Mutational analysis of a nanobody designed against Lachnospiraceae HPr

The starting design, a nanobody directed at the phosphocarrier protein HPr from Lachnospiraceae, had no well-defined position on its target. All structures and binding effects were computed, not measured.

Target: MVEGVARISNPTGLHARSASQFTHFTNKFKCKIHLVQDDVISNAKSILNVLVLGLEQGMDVTVRVDGPNEKNVLKEVINYIETLED

Starting design: QVQLQESGGGLVQAGGSLRLSCAASEHSYKILFAGWFRQAPGKEREFVAAINVRKGTTYYADSVKGRFTISRDNAKRTQYLQMSSLKPEDTAVYYCAALVLVPTSSDPRVIEYWGQGTQVTVSS

This is the structural model for those sequences.
Amino acid sequence: MVEGVARISNPTGLHARSASQFTHFTNKFKCKIHLVQDDVISNAKSILNVLVLGLEQGMDVTVRVDGPNEKNVLKEVINYIETLED
Amino acid sequence: QVQLQESGGGLVQAGGSLRLSCAASEHSYKILFAGWFRQAPGKEREFVAAINVRKGTTYYADSVKGRFTISRDNAKRTQYLQMSSLKPEDTAVYYCAALVLVPTSSDPRVIEYWGQGTQVTVSS
Repeated sequence: MVEGVARISNPTGLHARSASQFTHFTNKFKCKIHLVQDDVISNAKSILNVLVLGLEQGMDVTVRVDGPNEKNVLKEVINYIETLED
Repeated sequence: QVQLQESGGGLVQAGGSLRLSCAASEHSYKILFAGWFRQAPGKEREFVAAINVRKGTTYYADSVKGRFTISRDNAKRTQYLQMSSLKPEDTAVYYCAALVLVPTSSDPRVIEYWGQGTQVTVSS
């Protein structure tokens, strides 16, 4: 299991469209992927779980990855979040 | 533990309206989010609408914004999806969902519960 921090930089954050796109991206990996904020652990493969965190521009979120190729998967997920565009 | 039951689906003409309901069984856990998803034949399940239970903030997919309204009666543990200006493209099985906060000894977890689905068919 590995962790890293990602910063939300796009103006709308992880909202309906971007959250849907994010969960399609995370579902490509066999790893368990979670987002952690304020001690709440949310499944990053479920759009409702992503939305519940209320991730907005300027917020940090911890990405937790457990599974095959977890170090590379972690890098890819962090990069995806940090390069989100509206 | 939490059981969700959809109702209100059916056949409706294009341009028409339909109201879906989803009731949750009695439970002791806190519901954080309530939502609606849909799945058309041969397509992946897609997000339709959600509501933050405490704050009342609503979220919509672009394809339904302005036409659908999600609401919730917390006392009845029931969420609603008011669908207006319906199009044939809205034809799908509609699923309600709820996110429940389950405290554990080490980590609180958000658990996702789903209903069985209700068919909505919009004819041209």

Residues were numbered sequentially along each chain, and target residues are labelled HPr. Each mutant was built on, and compared with, the best design so far, termed the baseline.

The first mutant combined p.Phe33Val in CDR1 with p.Asp107Gly in CDR3, neither original residue having assignable contacts. It ranked better and became the baseline. Val33 packed against HPr Val52, whereas Gly107 made no consistent contact. The smaller side chain at 33 may have let the helical surface of HPr approach, although neither mutation was tested alone.

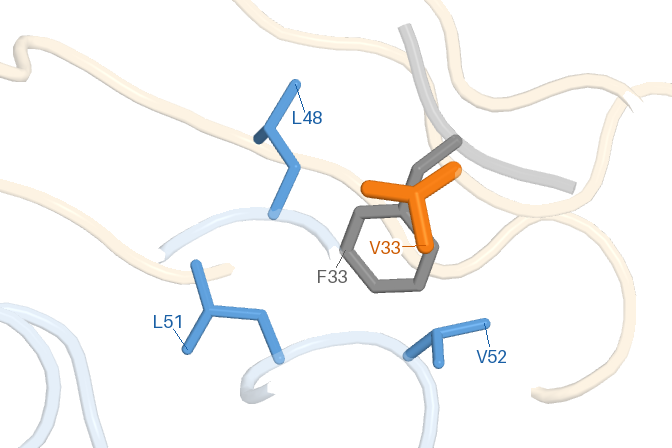
The p.Phe33Val site with HPr Leu48, Leu51 and Val52, showing the old side chain in gray, the new in orange and target residues in blue. Here and below, any dashes link polar atoms that lie close in one sampled model; the text follows the consensus of the predictions, so the two can differ.

In CDR2, p.Ala50Trp replaced a residue that grazed HPr Leu48 and Leu51. A large loss was predicted. The nanobody no longer docked convincingly, suggesting that there was no room for an indole beside these leucines.

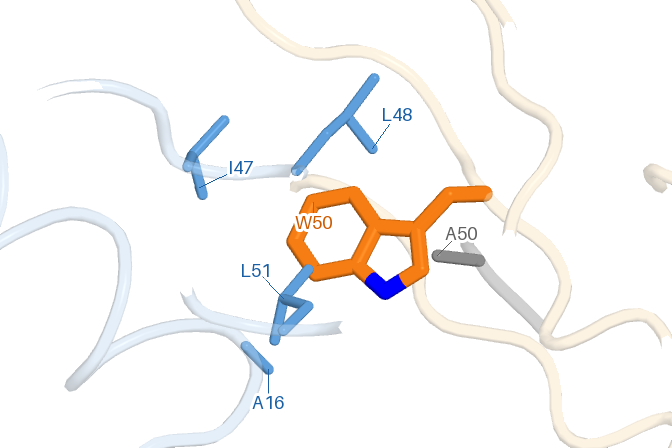
The p.Ala50Trp site with HPr Ala16, Ile47, Leu48 and Leu51.

Three adjacent CDR3 mutations followed: p.Pro108Tyr, p.Arg109Leu and p.Val110Gly. Of the old residues, only Val110 reached the target, brushing HPr Ile41 and Asn49. This mutant ranked far better and became the baseline. Tyr108 formed backbone-to-backbone hydrogen bonds with HPr Asp39 and Ile41, and Gly110 added another with HPr Ile41. Tyr108 and Leu101 packed on HPr Val40, and Leu109 on HPr Ile41. The loop apparently paired with a target strand, perhaps helped by removing proline, which cannot donate a backbone hydrogen bond.

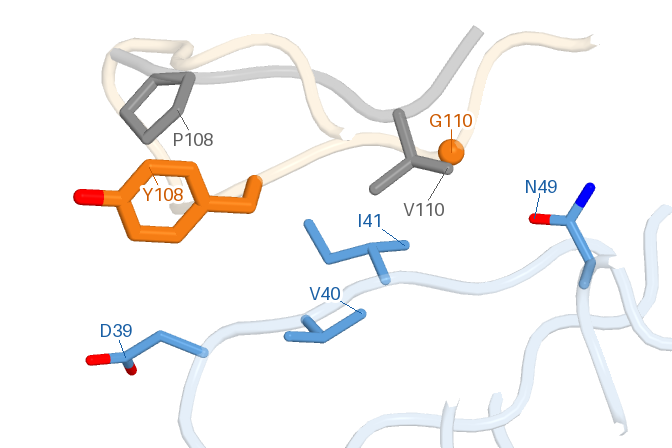
The p.Pro108Tyr and p.Val110Gly sites with HPr Asp39, Val40, Ile41 and Asn49, the old binder laid onto the new pose.

The next mutant carried p.Ala50Gly, p.Tyr59Asp and p.Leu101Phe. Ala50 had grazed HPr Leu48 and Leu51, and Leu101 had rested on HPr Val40. Tyr59, in CDR2, had packed on HPr His15, Ala16 and Leu51 and hydrogen-bonded to the histidine. The combination was predicted to be neutral and was not retained. Gly50 lost contact, Asp59 kept only the packing on HPr His15 and Ala16, and Phe101 additionally reached HPr Val52, which Leu32 released. New hydrogen bonds, from Glu44 to HPr His24 and from Asn52 to the backbone of HPr Leu51 and Val52, may have offset the losses.

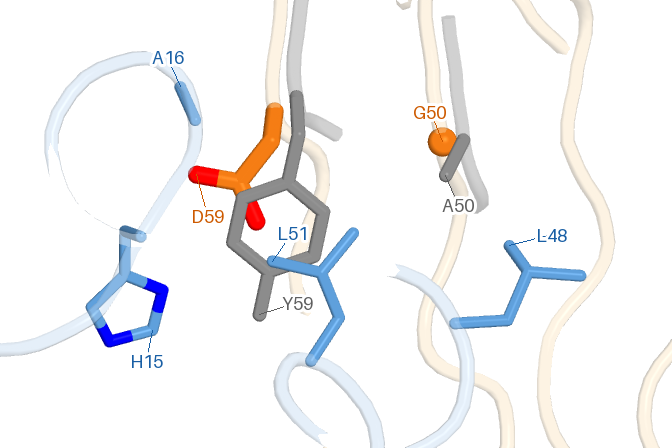
The p.Tyr59Asp and p.Ala50Gly sites with HPr His15, Ala16, Leu48 and Leu51.

Mutations p.Gly35Trp, p.Tyr59Arg and p.Tyr108Leu altered a glycine lying near HPr Leu48 and the tyrosines on HPr His15 and Val40. Together they were predicted to be strongly deleterious. Leu108 preserved the backbone bonds, and Trp35 packed on HPr Leu48, Leu51 and Val52, but Arg59 held only HPr His15. In the framework, Phe47 left HPr Ile47, and Asp62 lost its salt bridge with HPr Arg17. The added bulk at 35 may have displaced the target.

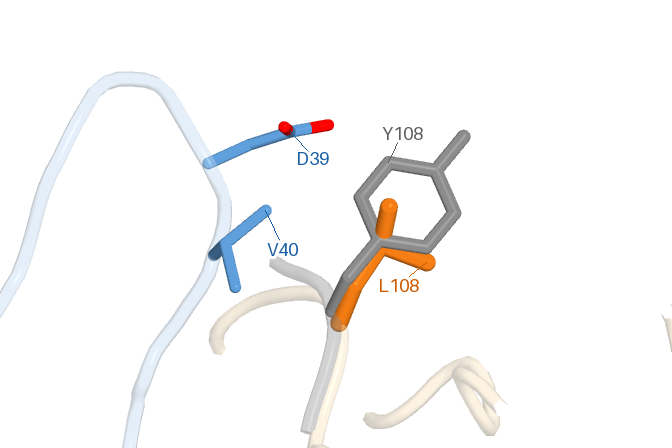
The p.Tyr108Leu site with HPr Asp39 and Val40.

The single CDR2 mutation p.Asn52Arg changed a residue in marginal contact with HPr Leu51 and Val52. A gain was predicted, and arginine was carried forward. It extended to HPr Gly54, but its contacts remained too light to explain the result.

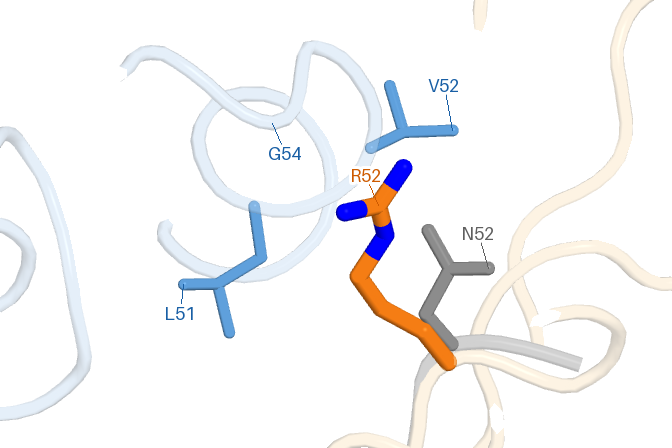
The p.Asn52Arg site with HPr Leu51, Val52 and Gly54.

The reversion p.Arg52Asn was then combined with p.Leu109Tyr and p.Glu112Asp. Arg52 had skimmed the target, Leu109 had packed on HPr Ile41, and Glu112 had hydrogen-bonded to HPr Ser46. The mutant ranked worse. Tyr109 kept the packing and Asp112 bonded to both HPr Ser46 and Asn49, while Asn52 made no stable contact. Giving up the arginine was a plausible cause.

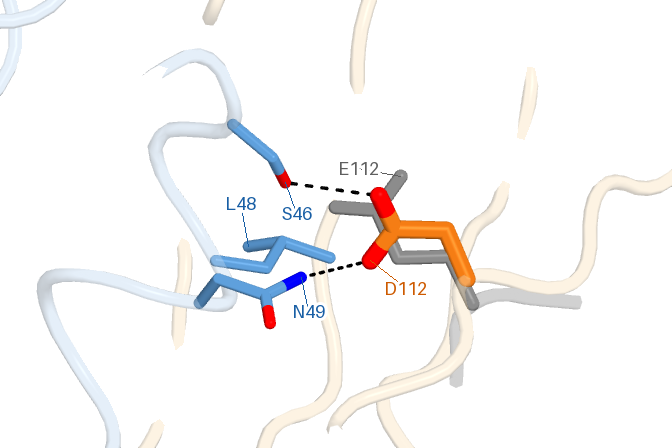
The p.Glu112Asp site with HPr Ser46, Leu48 and Asn49.

In CDR3, p.Ser106Phe and p.Gly107Ile enlarged residues that lightly touched HPr Ile41 and Asp39, respectively. The predicted effect was a large loss. Phe106 only grazed HPr Asp39, and Ile107 packed on HPr Asp39 and Ile41. However, Leu109 and Gly110 both lost their hold on HPr Ile41, suggesting that the bulk disturbed the strand pairing.

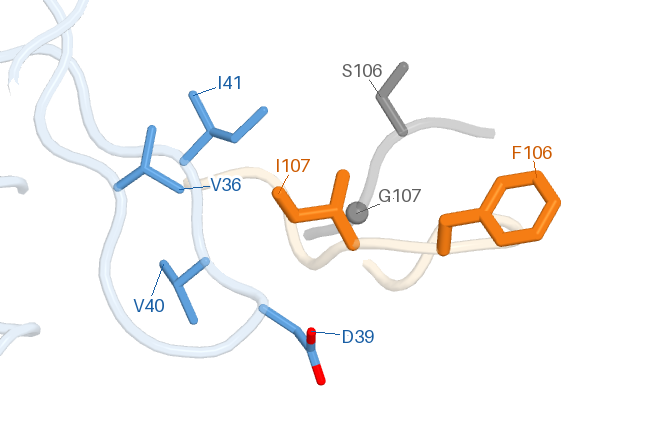
The p.Gly107Ile and p.Ser106Phe sites with HPr Val36, Asp39, Val40 and Ile41.

Next, p.Tyr59Asn, p.Tyr108Ser and p.Gly110Pro replaced the ring on HPr His15, Ala16 and Leu51 and both residues bonded to the target strand. This mutant ranked far worse. Asn59 bonded to the HPr Ala16 backbone, but Ser108 disengaged, Pro110 barely reached the target, and Leu101 and Leu109 lost their packing. The strand pairing was gone, probably in part because proline lacks an amide hydrogen.

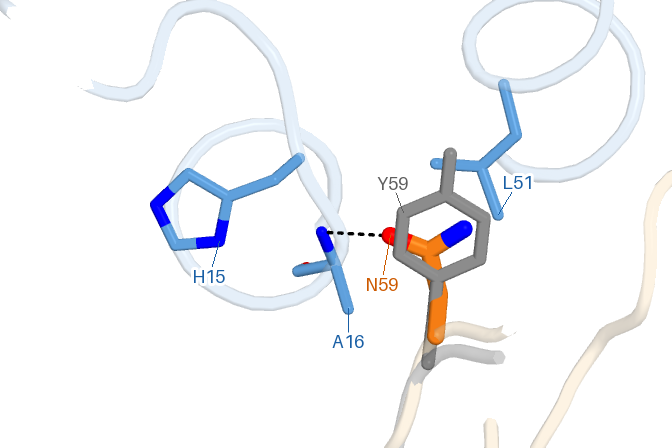
The p.Tyr59Asn site with HPr His15, Ala16 and Leu51.

The pair p.Gly35Asn and p.Tyr59Leu revisited the glycine near HPr Leu48 and the tyrosine on HPr His15, Ala16 and Leu51. It was predicted to be highly deleterious. No reliable pose remained, so contacts could not explain the loss, though a polar amide may have suited the neighborhood of HPr Leu48 poorly.

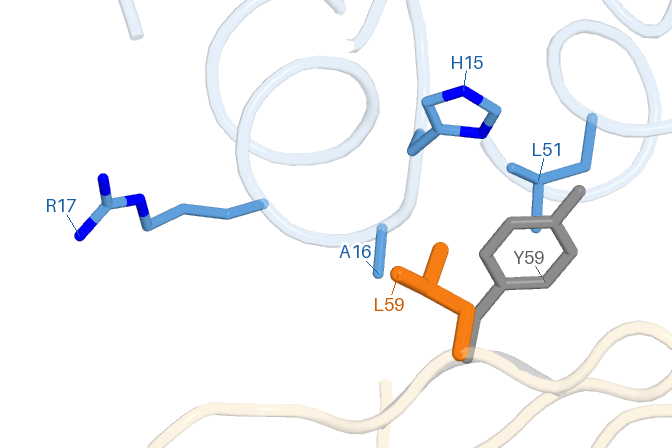
The p.Tyr59Leu site with HPr His15, Ala16, Arg17 and Leu51, the mutant laid onto the baseline's pose.

Another mutant joined p.Leu99Ile with p.Gly107Phe in CDR3. Leu99 had packed on HPr Leu48, Asn49 and Val52, and Gly107 had brushed HPr Asp39. A loss was predicted. Ile99 kept the same partners and Phe107 packed on HPr Asp39 and Ile41, so the contacts offered no clear explanation.

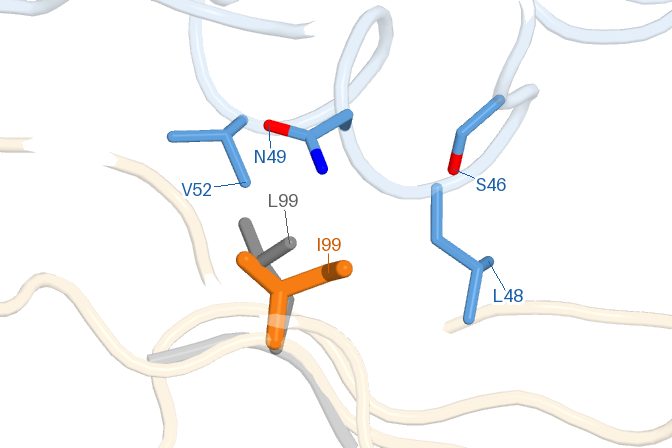
The p.Leu99Ile site with HPr Ser46, Leu48, Asn49 and Val52.

Tested alone, p.Glu112Asp shortened the side chain bonded to HPr Ser46. The ranking was essentially unchanged, and glutamate stayed. Asp112 bonded to HPr Ser46 and Asn49, so either acid seemed adequate. This pointed to positions 52 or 109 as the source of the earlier loss involving this mutation.

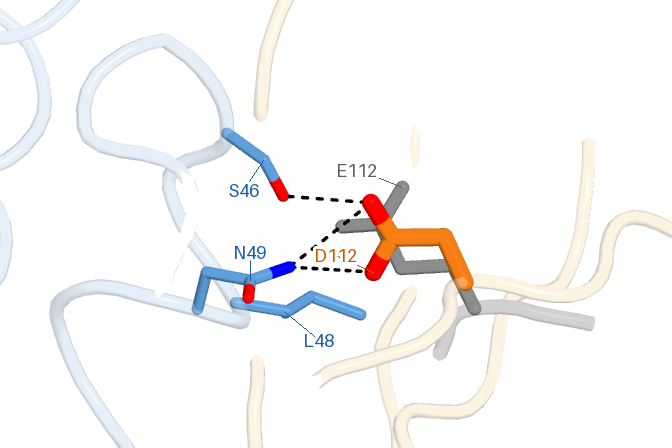
The p.Glu112Asp site with HPr Ser46, Leu48 and Asn49.

Mutations p.Tyr59Trp, p.Ala97Gly and p.Gly110Met changed the ring on HPr His15, Ala16 and Leu51, an alanine grazing HPr Leu48, and the glycine bonded to HPr Ile41. The mutant ranked far below the baseline. Trp59 lost HPr His15, and Gly97 made no lasting contact. Met110 packed on HPr Val40, Ser42, Asn49 and Val52, but its backbone bond and the packing of Leu101 and Leu109 disappeared. A side chain at 110 may have wedged the loop off the strand.

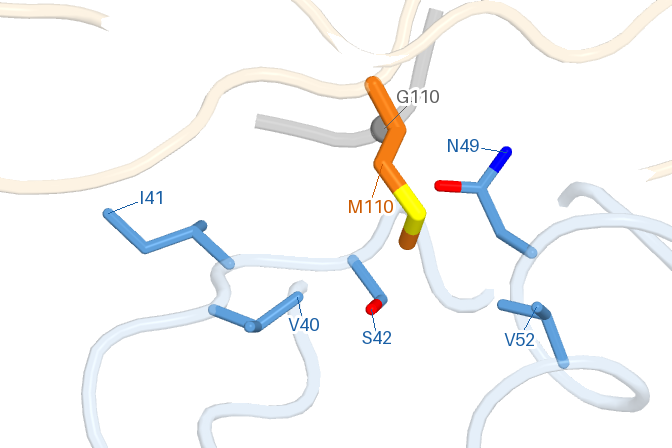
The p.Gly110Met site with HPr Val40, Ile41, Ser42, Asn49 and Val52.

The combination of p.Leu99Ile and p.Leu101Phe exchanged the leucines resting on the HPr Leu48–Val52 surface and on HPr Val40. It was predicted to be deleterious. Both replacements kept the same partners. Since both Ile99 mutants ranked worse, branching near the backbone may have fitted poorly, although this mutation was never isolated.

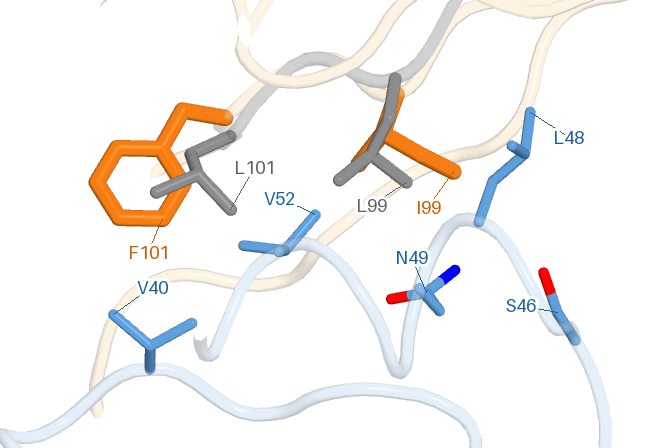
The p.Leu99Ile and p.Leu101Phe sites with HPr Val40, Ser46, Leu48, Asn49 and Val52.

Two CDR1 mutations, p.Lys30Asn and p.Leu32Arg, accompanied p.Ser106Gly. Lys30 had no consistent partner, Leu32 had packed on HPr Val52, and Ser106 had grazed HPr Ile41. The set was predicted to be beneficial and became the baseline. Asn30 stayed clear of the target, Arg32 and Gly106 touched it only lightly, and Phe47 gained packing on HPr Leu51. A small shift in seating may have been responsible.

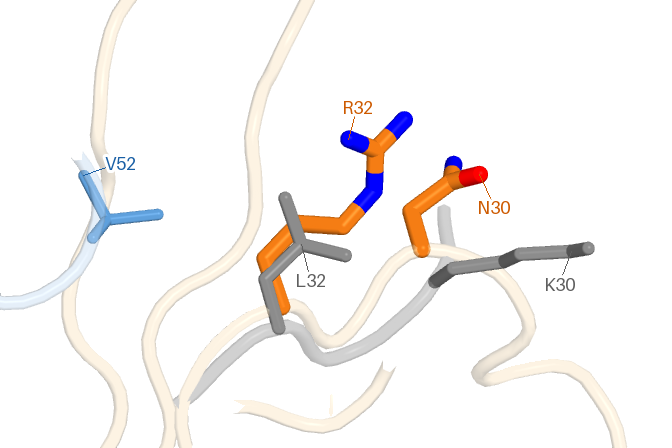
The p.Leu32Arg and p.Lys30Asn sites with HPr Val52.

Mutations p.Arg52Gly, p.Ala98Gly and p.Leu99Ser trimmed an arginine skimming HPr Leu51 through Gly54, an alanine near HPr Leu48, and the leucine on HPr Leu48, Asn49 and Val52. A large predicted loss followed. Gly52 lost contact, Gly98 still grazed HPr Leu48, Ser99 kept only that leucine, and Phe47 left HPr Leu51. Reduced coverage of the hydrophobic helix was a likely cause.

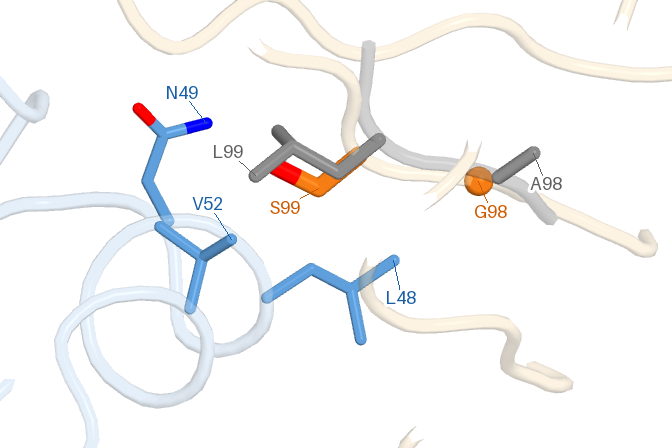
The p.Leu99Ser and p.Ala98Gly sites with HPr Leu48, Asn49 and Val52.

The best design carried p.Lys30Asn, p.Leu32Arg, p.Phe33Val, p.Asn52Arg, p.Ser106Gly, p.Asp107Gly, p.Pro108Tyr, p.Arg109Leu and p.Val110Gly. It ranked far better than the start, with a confidently predicted interface.

Final design: QVQLQESGGGLVQAGGSLRLSCAASEHSYNIRVAGWFRQAPGKEREFVAAIRVRKGTTYYADSVKGRFTISRDNAKRTQYLQMSSLKPEDTAVYYCAALVLVPTSGGYLGIEYWGQGTQVTVSS

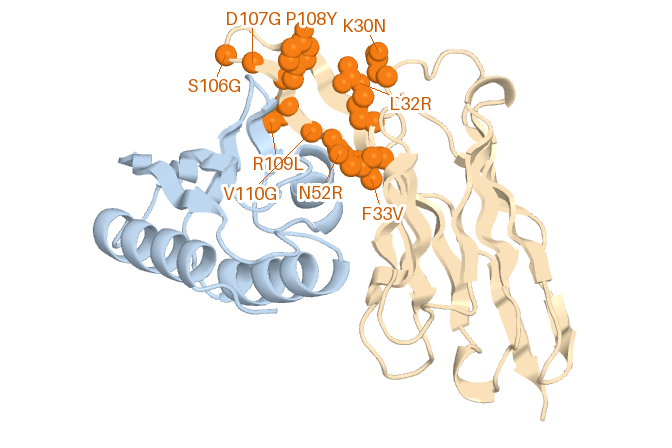
The final complex, with HPr in pale blue, the nanobody in pale orange and side chains differing from the start as orange spheres.

Overall, the predictions favored hydrophobic side chains at Val33, Phe37, Phe47 and Leu99 to cover the helical surface from HPr Ile47 to Val52, with Tyr59 against HPr His15, Ala16 and Leu51. They also favored a CDR3 able to pair with the HPr Asp39–Ile41 strand, with Tyr108 supplying backbone bonds and joining Leu101 on HPr Val40. Acidic residues provided the polar anchors, Asp62 for HPr Arg17 and position 112 for HPr Ser46, and arginine was preferred to asparagine at 52. The predictions disfavored tryptophan at 50 and, on the evidence of combined mutations only, larger residues at 35, 106, 107 and 110 or replacement of Leu99. Added contacts did not help when the strand pairing or framework contacts were lost.